# Designing a nanobody against a HigA family antidote protein

The target is the HigA family addiction module antidote protein from a Gemmatimonadota bacterium.

Target sequence: MTGRPAETPPPHPGEKLRGEFVRPLGLTQEGLARRLGISFRRVNEVLNEKRGVTLDTALRLERLFGREAQYWMTLQLAWDLWHARRGELGQAVAREVSPLRPPSSVPGPGDRNLPPESISE

Starting nanobody, numbered sequentially along the chain: QVQLVESGGGVVQTGDSLMLSCTVSGHIPRIFGMGWFRQTPRKQREFVAAIFEIFDKTIYGNSVKGRFTVSRDNAKNMVYLRMNSLKPEDTAVYFCAVNKPGSPLFKSPEGYIYWGQGTQVTVSS

Co-folded model of the target and the binder:
């Protein structure tokens, strides 16, 4: 799944938090902030996609909802990579680093062309 | 190992009230939700109600909203379903179940991992 065309950004973790837990359970942002032990502003900004999920937030979400911290961090990673590739960092890297040409033709067994994370969604 | 035992089913008349109980034996972490489903012959299990202790929230299926109330007793590790204004279409086997941790499937049987054996509720015309 993760090899898709990158025409649209992947979902922000806040979109998933909002759609899978906050709305179905009818949670208020203030109630969520209190239960996570973080500020209202921090919750509001994550839910409005103005702030990313950190390891600290991901561990708190795992404790509260049971959804693994790795799930949240994988969403955040995909979001960050999509935007980084399309921004200044991605353009600087393209100017500054050339692909190494692969050695000719005999790949090792098993594999190097896996999809990373390719199982992520 | 977790076991769920429903009780309180029986035969009642249209308009009556009935309260079902679900006793949980074993340890269930408090982040797990507790739900009720019901099933009639020839149909899939229908979501009835659920309570999520850690969020202090209850949710209901559309066909029972306003008539049924789910509640909990944390000290006794029990969950209850109070059914008011019963109708013949409420006739079913009622199952108690535990929501799978981390699952957002709150109203679907796939979101639940431990199930009781069920208790029959029959509502006569």
């Amino acid at each position: 799944m993760t090899g898709r065309p990158a025409e649209t950004p992947p979902p922000h973790p806040g979109e998933k938090l909002r759609g899978e837990f906050v709305r179905p359970l009818g949670l208020t942002q203030e109630g969520l902030a209190r239960r996570l032990g973080i500020s209202f502003r921090r919750v509001n900004e994550v839910l409005n996609e103005k702030r990313g999920v950190t390891l600290d937030t991901a561990l708190r979400l795992e404790r509260l909802f049971g959804r693994e911290a790795q799930y949240w961090m994988t969403l955040q990673l995909a979001w960050d990579l999509w935007h980084a590739r399309r921004g200044e960092l991605g353009q600087a890297v393209a100017r500054e680093v050339s692909p190494l040409r692969p050695p000719s033709s005999v790949p090792g067994p098993g594999d190097r062309n896996l999809p990373p994370e390719s199982i992520s969604e | 190992q977790v076991q769920l035992v429903e009780s309180g089913g029986g035969v009642v008349q249209t308009g009556d009230s009935l309260m079902l109980s679900c006793t949980v034996s074993g340890h269930i972490p408090r982040i797990f939700g507790m739900g009720w489903f019901r099933q009639t012959p020839r149909k899939q299990r229908e979501f009835v109600a659920a309570i999520f202790e850690i969020f202090d929230k209850t949710i209901y299926g559309n066909s029972v909203k306003g008539r049924f109330t789910v509640s909990r007793d944390n000290a006794k590790n029990m969950v209850y379903l109070r059914m008011n204004s019963l109708k013949p279409e409420d006739t079913a086997v009622y199952f108690c179940a535990v929501n799978k941790p981390g699952s957002p499937l709150f109203k679907s049987p796939e979101g639940y991992i431990y199930w009781g054996q069920g208790t029959q509720v029959t509502v006569s015309s």

All structures and binding effects here are computed predictions that experiments would need to confirm.

## G102M/P104R/F106I

Q: Is G102M/P104R/F106I likely to strengthen binding?

A: No, it probably weakens it. These mutations all fall in CDR3. In the starting design, G102 forms a backbone-to-backbone hydrogen bond with target F65, P104 rests against target E20, and F106 covers target F21, P24 and L25 on the same helix. The candidate has no reliable bound position, and no single mutation can be blamed. The starting design remains the incumbent, the best so far.

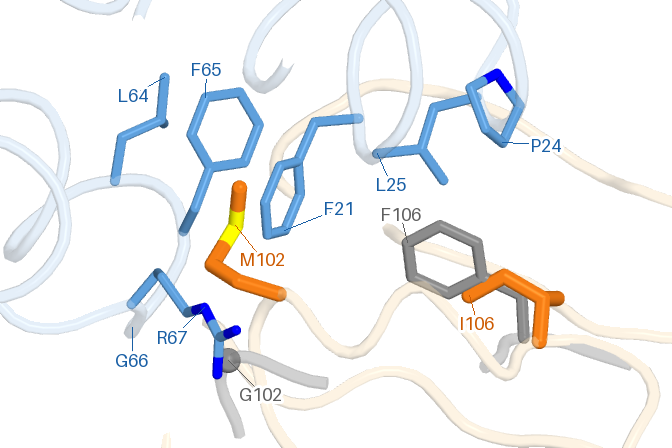
G102M and F106I are laid onto the earlier pose near target F21, L25 and F65, with old side chains gray, new ones orange and target residues blue. Each close-up shows one of several predicted models, with close polar atoms joined by dashes; the text goes by what most predictions agree on, which may be fewer bonds.

## F52Y/G102P/F106L

Q: Which direction does predicted affinity move with F52Y/G102P/F106L?

A: Downward, and the binder's placement becomes uncertain. F52, in CDR2, normally lies against target L25. Tyrosine adds a polar hydroxyl there, proline removes the backbone NH at 102, and leucine replaces the broad ring at 106. Any of these could contribute, and none is kept.

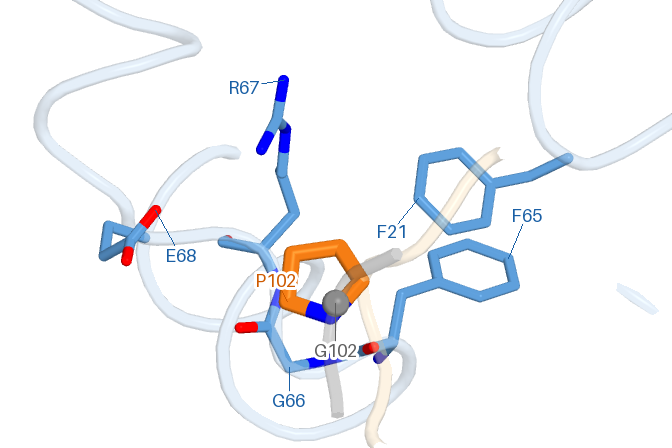
G102P is overlaid on the earlier pose beside target F65, G66 and R67.

## G102R

Q: If we swap in G102R alone, is the binder expected to hold the target any differently?

A: Yes, it is predicted to lose hold, again with no dependable pose. Bonding to the backbone of target F65 requires a close approach, which may leave no room for a side chain or need a backbone shape that favors glycine. G102 stays.

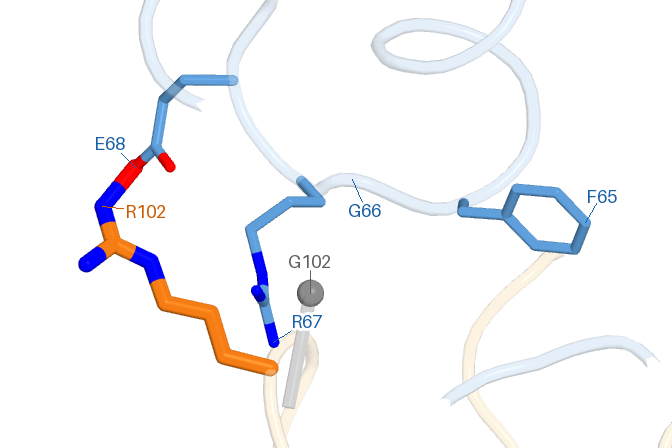
G102R is shown with target F65, G66, R67 and E68.

## I54W/F55M/K57N

Q: Is I54W/F55M/K57N, in CDR2, likely to strengthen binding?

A: Yes, likely. The pose shifts, and binder position 54 takes over much of the role of 55. I54 offered only a backbone hydrogen bond to target R35. W54 keeps it, bonds to the backbone of target L64, and packs against target L25, L64 and F65, all formerly touched by F55. M55 retains the contact with target L27 and now meets G31 and R35.

K57 touched target L27 and bonded to the G26 backbone, whereas N57 bonds to the L25 backbone. In CDR1, R30 gains a hydrogen bond to the backbone of target R63, and F32 reaches target F65 and G66. The mutations share the credit, and this candidate becomes the incumbent.

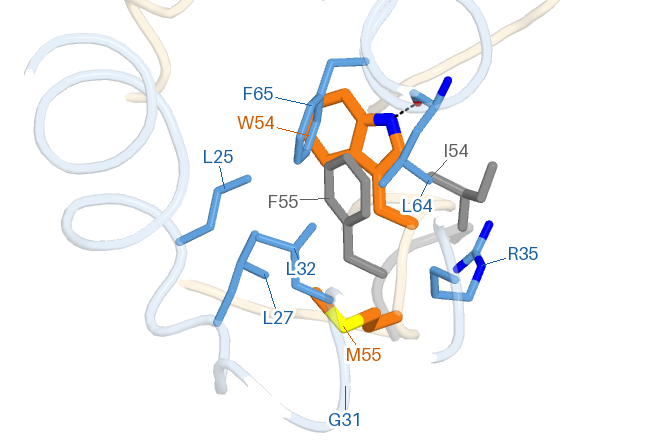
I54W and F55M are shown among target L25, L27, R35, L64 and F65.

## W54V/N57K/L105P

Q: Which way does computed affinity move with W54V/N57K/L105P?

A: Downward. V54 touches target L27, L64 and F65, but lacks tryptophan's hydrogen bonds and its contact with L25. K57 returns to the target's G26 backbone and lies along L25 and L27. Neither residue at CDR3 position 105 touches the target consistently. Binder G102 gains a hydrogen bond to target R67, while binder F32 leaves target G66. The lost bonds may matter, but the effects cannot be separated. The incumbent stays.

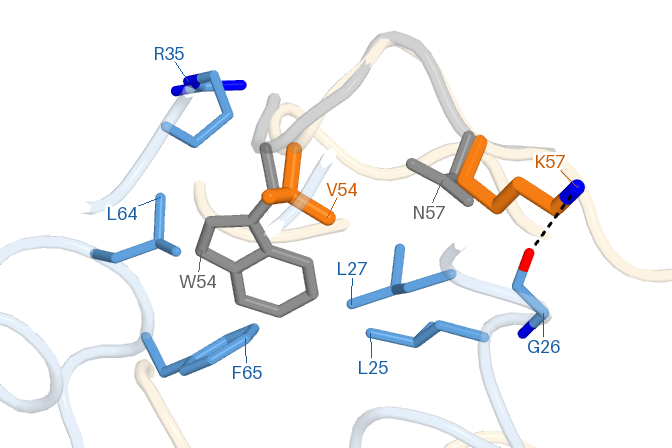
W54V and N57K appear with target L25, G26, L27, L64 and F65.

## W54I/M55L

Q: With W54I/M55L swapped in, does the modelled hold change?

A: Yes, the binder is predicted to hold on better. The restored I54 gives up tryptophan's contact with target L25 and its bond to L64, but now packs against L27, R35, L64 and F65 while keeping the backbone bond to R35. L55 touches target L27 and G31, dropping methionine's contact with R35. Binder F32 trades target G66 for L25.

Compact aliphatic side chains may fit this largely nonpolar patch more snugly, with F32 covering the leucine that tryptophan vacates. Both mutations pass into the new incumbent.

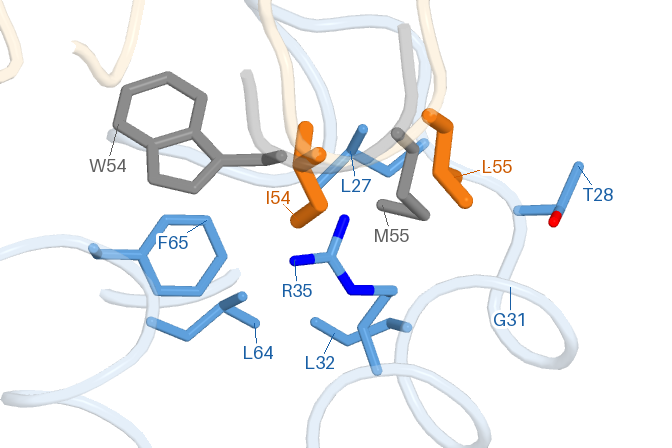
W54I and M55L are shown against target L27, G31, R35, L64 and F65.

## F52N/N57T/G102Y

Q: Is F52N/N57T/G102Y likely to strengthen binding?

A: No, it probably weakens it greatly, and no convincing pose emerges. The binder loses the ring that meets target L25, the asparagine that bonds to that leucine's backbone, and the glycine beside target F65. Crowding at 102 would fit the G102R result, though the other mutations may add to the damage. None is carried forward.

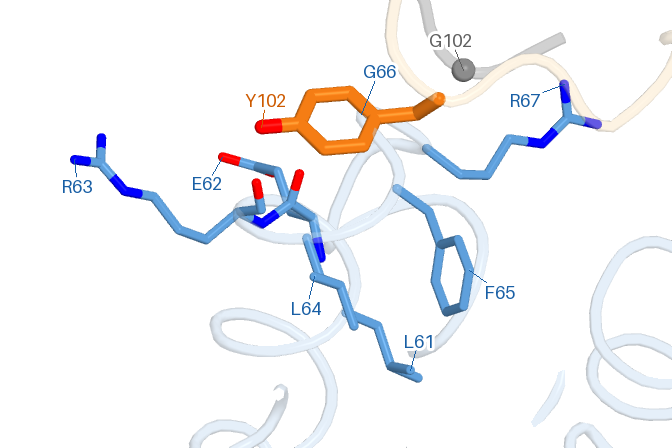
G102Y is superimposed on the earlier pose near target L64, F65, G66 and R67.

## I54L/L55N/P104S

Q: Where does predicted affinity go with I54L/L55N/P104S?

A: Sharply downward. L54 still touches target L27 and R35 but loses L64, F65 and the backbone bond to R35. Polar N55 makes no lasting contact where leucine met target L27 and G31, and binder E53 loses its own backbone bond to target R35. S104 keeps target E20, adds F21 and hydrogen-bonds to R67, but these gains apparently cannot offset the losses in CDR2. The incumbent stands.

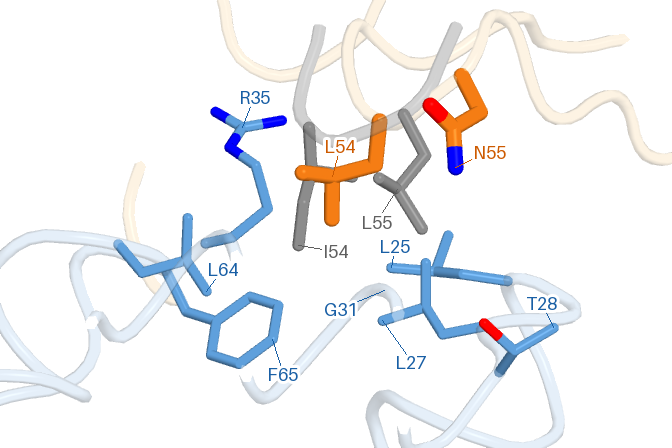
I54L and L55N are drawn with target L27, G31, R35, L64 and F65.

## I54V

Q: If we swap in I54V, is the binder expected to hold on any differently?

A: Not really; the prediction is about the same as before. Valine loses the packing against target R35 and F65, yet keeps L27, L64 and the backbone bond to R35. It branches close to the backbone as isoleucine does, which may preserve the essential fit. With no clear gain, I54 stays.

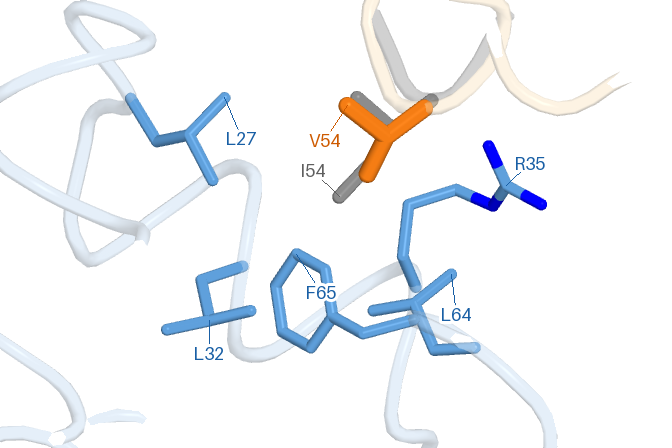
I54V is shown with target L27, L32, R35, L64 and F65.

## N99H

Q: Is N99H likely to strengthen binding?

A: Yes, likely. Neither asparagine nor histidine at this CDR3 position makes steady contact with the target, so the contacts do not explain the gain. An effect on the loop's shape is possible but unproven. H99 joins the incumbent.

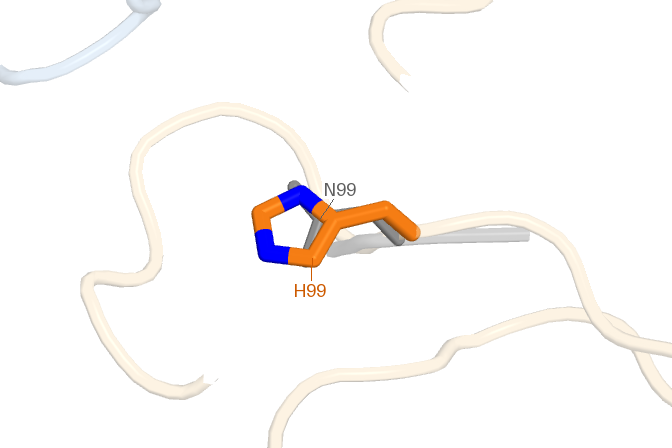
N99H is shown with no target residue close enough to draw.

## F52I/G102Q/F106V

Q: Which direction does modelled affinity take with F52I/G102Q/F106V?

A: Steeply downward, with no trustworthy placement on the target. Smaller branched side chains replace the binder's rings at 52 and 106, both of which meet target L25, and glutamine adds bulk beside target F65. Thinner packing and crowding are both plausible causes. The incumbent is unchanged.

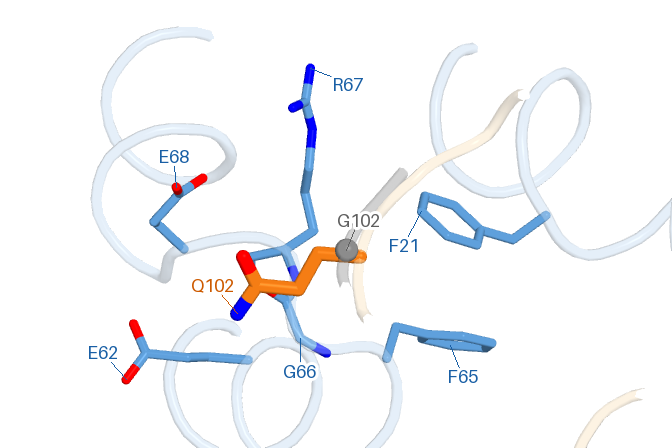
G102Q is laid onto the earlier pose near target F21, F65, G66 and R67.

## L55I/F106L

Q: Does swapping in L55I/F106L alter the predicted hold?

A: Yes, the binder is expected to lose much of its hold, and its pose is unresolved. Both mutations are nonpolar, so shape may be the issue. Isoleucine branches earlier than the leucine lying on target L27 and G31, while leucine at 106 may cover target F21, P24 and L25 less well than a ring. Either could be responsible, and neither is kept.

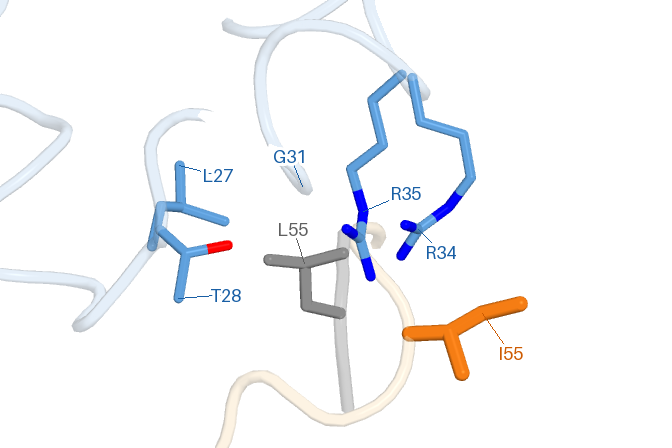
L55I appears beside target L27, T28, G31, R34 and R35.

## N57K

Q: Is N57K on its own likely to strengthen binding?

A: No, it probably weakens it greatly. Lysine trades the hydrogen bond to the target's L25 backbone for one to G26, and touches L27. Binder L55 gains target L64, F65 and a backbone bond to R35, but binder F32 loses target L25 and F65, and binder E53 loses its salt bridge with target R35.

These contacts partly resemble those of the starting design, which also has K57. The shorter asparagine seems to hold CDR2 in a more favorable alignment, and it stays.

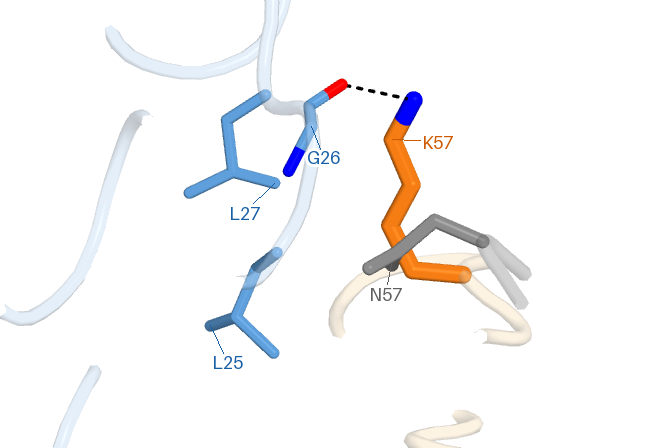
N57K is shown beside target L25, G26 and L27.

## F32W/L55I/P104F

Q: Which way does predicted affinity move with F32W/L55I/P104F?

A: Far downward, leaving no credible pose. Tryptophan enlarges the ring that sits against target L25 and F65, and phenylalanine replaces the compact, rigid proline by target E20. L55I appears in another unfavorable combination, but again it is not isolated. The incumbent remains.

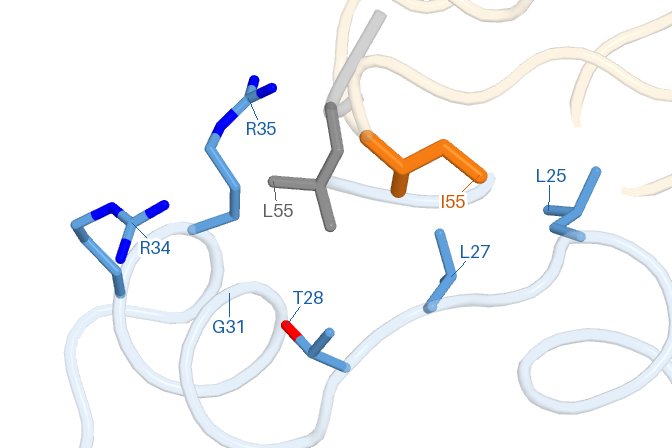
L55I is overlaid on the earlier pose near target L27, G31 and R35.

## I54G

Q: If we swap in I54G, does the computed hold change?

A: Yes, the binder is predicted to lose hold badly. Glycine keeps the backbone bond to target R35, but the packing against L27, R35, L64 and F65 disappears. Neighboring contacts go too: binder F32 with target L25, binder L55 with target G31, and the salt bridge from binder E53 to target R35. Since valine is tolerated, the site appears to need nonpolar bulk that also steadies its surroundings. I54 is retained.

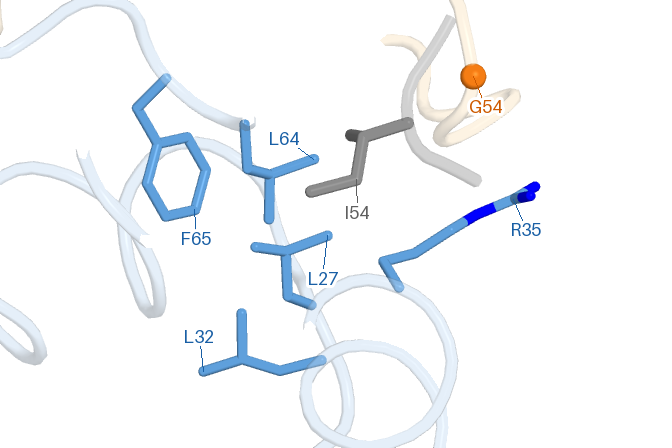
I54G is drawn with target L27, L32, R35, L64 and F65.

## F32V/I54V

Q: Is F32V/I54V likely to strengthen binding?

A: No, it probably weakens it. V32 only grazes target L64, where phenylalanine reached L25 and F65. V54 keeps target L27, F65 and the backbone bond to R35, but no longer packs on R35 or L64, and the salt bridge from binder E53 is lost. I54V alone is about neutral in the earlier N99 background, so losing the ring at 32 is the likelier cause. The incumbent stays.

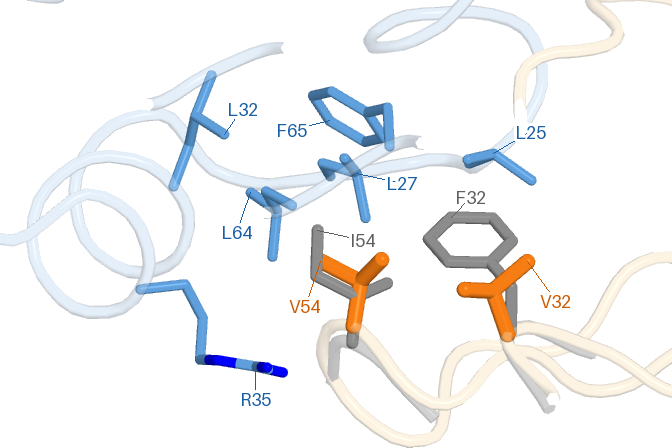
F32V and I54V are shown with target L25, L27, L64 and F65.

## The resulting design

The best design carries F55L/K57N/N99H, with position 54 back at its original isoleucine. It has a confidently modelled interface and is predicted to bind far better than the starting nanobody.

Final sequence: QVQLVESGGGVVQTGDSLMLSCTVSGHIPRIFGMGWFRQTPRKQREFVAAIFEILDNTIYGNSVKGRFTVSRDNAKNMVYLRMNSLKPEDTAVYFCAVHKPGSPLFKSPEGYIYWGQGTQVTVSS

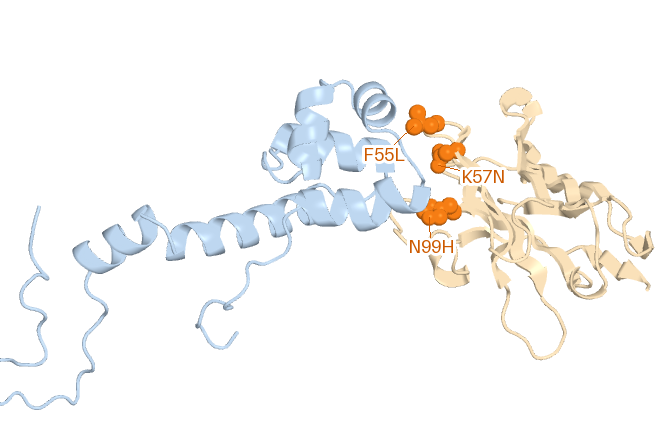
The final complex shows the target in pale blue and the binder in pale orange, with side chains that differ from the start as orange spheres.

## What this target wants from a binder

The predictions favor nonpolar coverage of target L25, L27, L64 and F65. On the binder, that means isoleucine or valine at 54, leucine at 55, and phenylalanine at 32 and 52. In CDR3, F106 and P104 cover the target helix running from E20 to L25. The preferences at 52, 55, 104 and 106 are less certain, because these positions change only in combinations.

The favored polar contacts link binder N57 to the target's L25 backbone, binder G102 to its F65 backbone, and both the E53 carboxylate and the I54 backbone to its R35. Histidine is preferred at binder position 99 despite making no steady contact.

The predictions argue against lysine at 57, glycine at 54 and replacing G102, and more tentatively against shrinking the aromatic residues or making position 55 polar.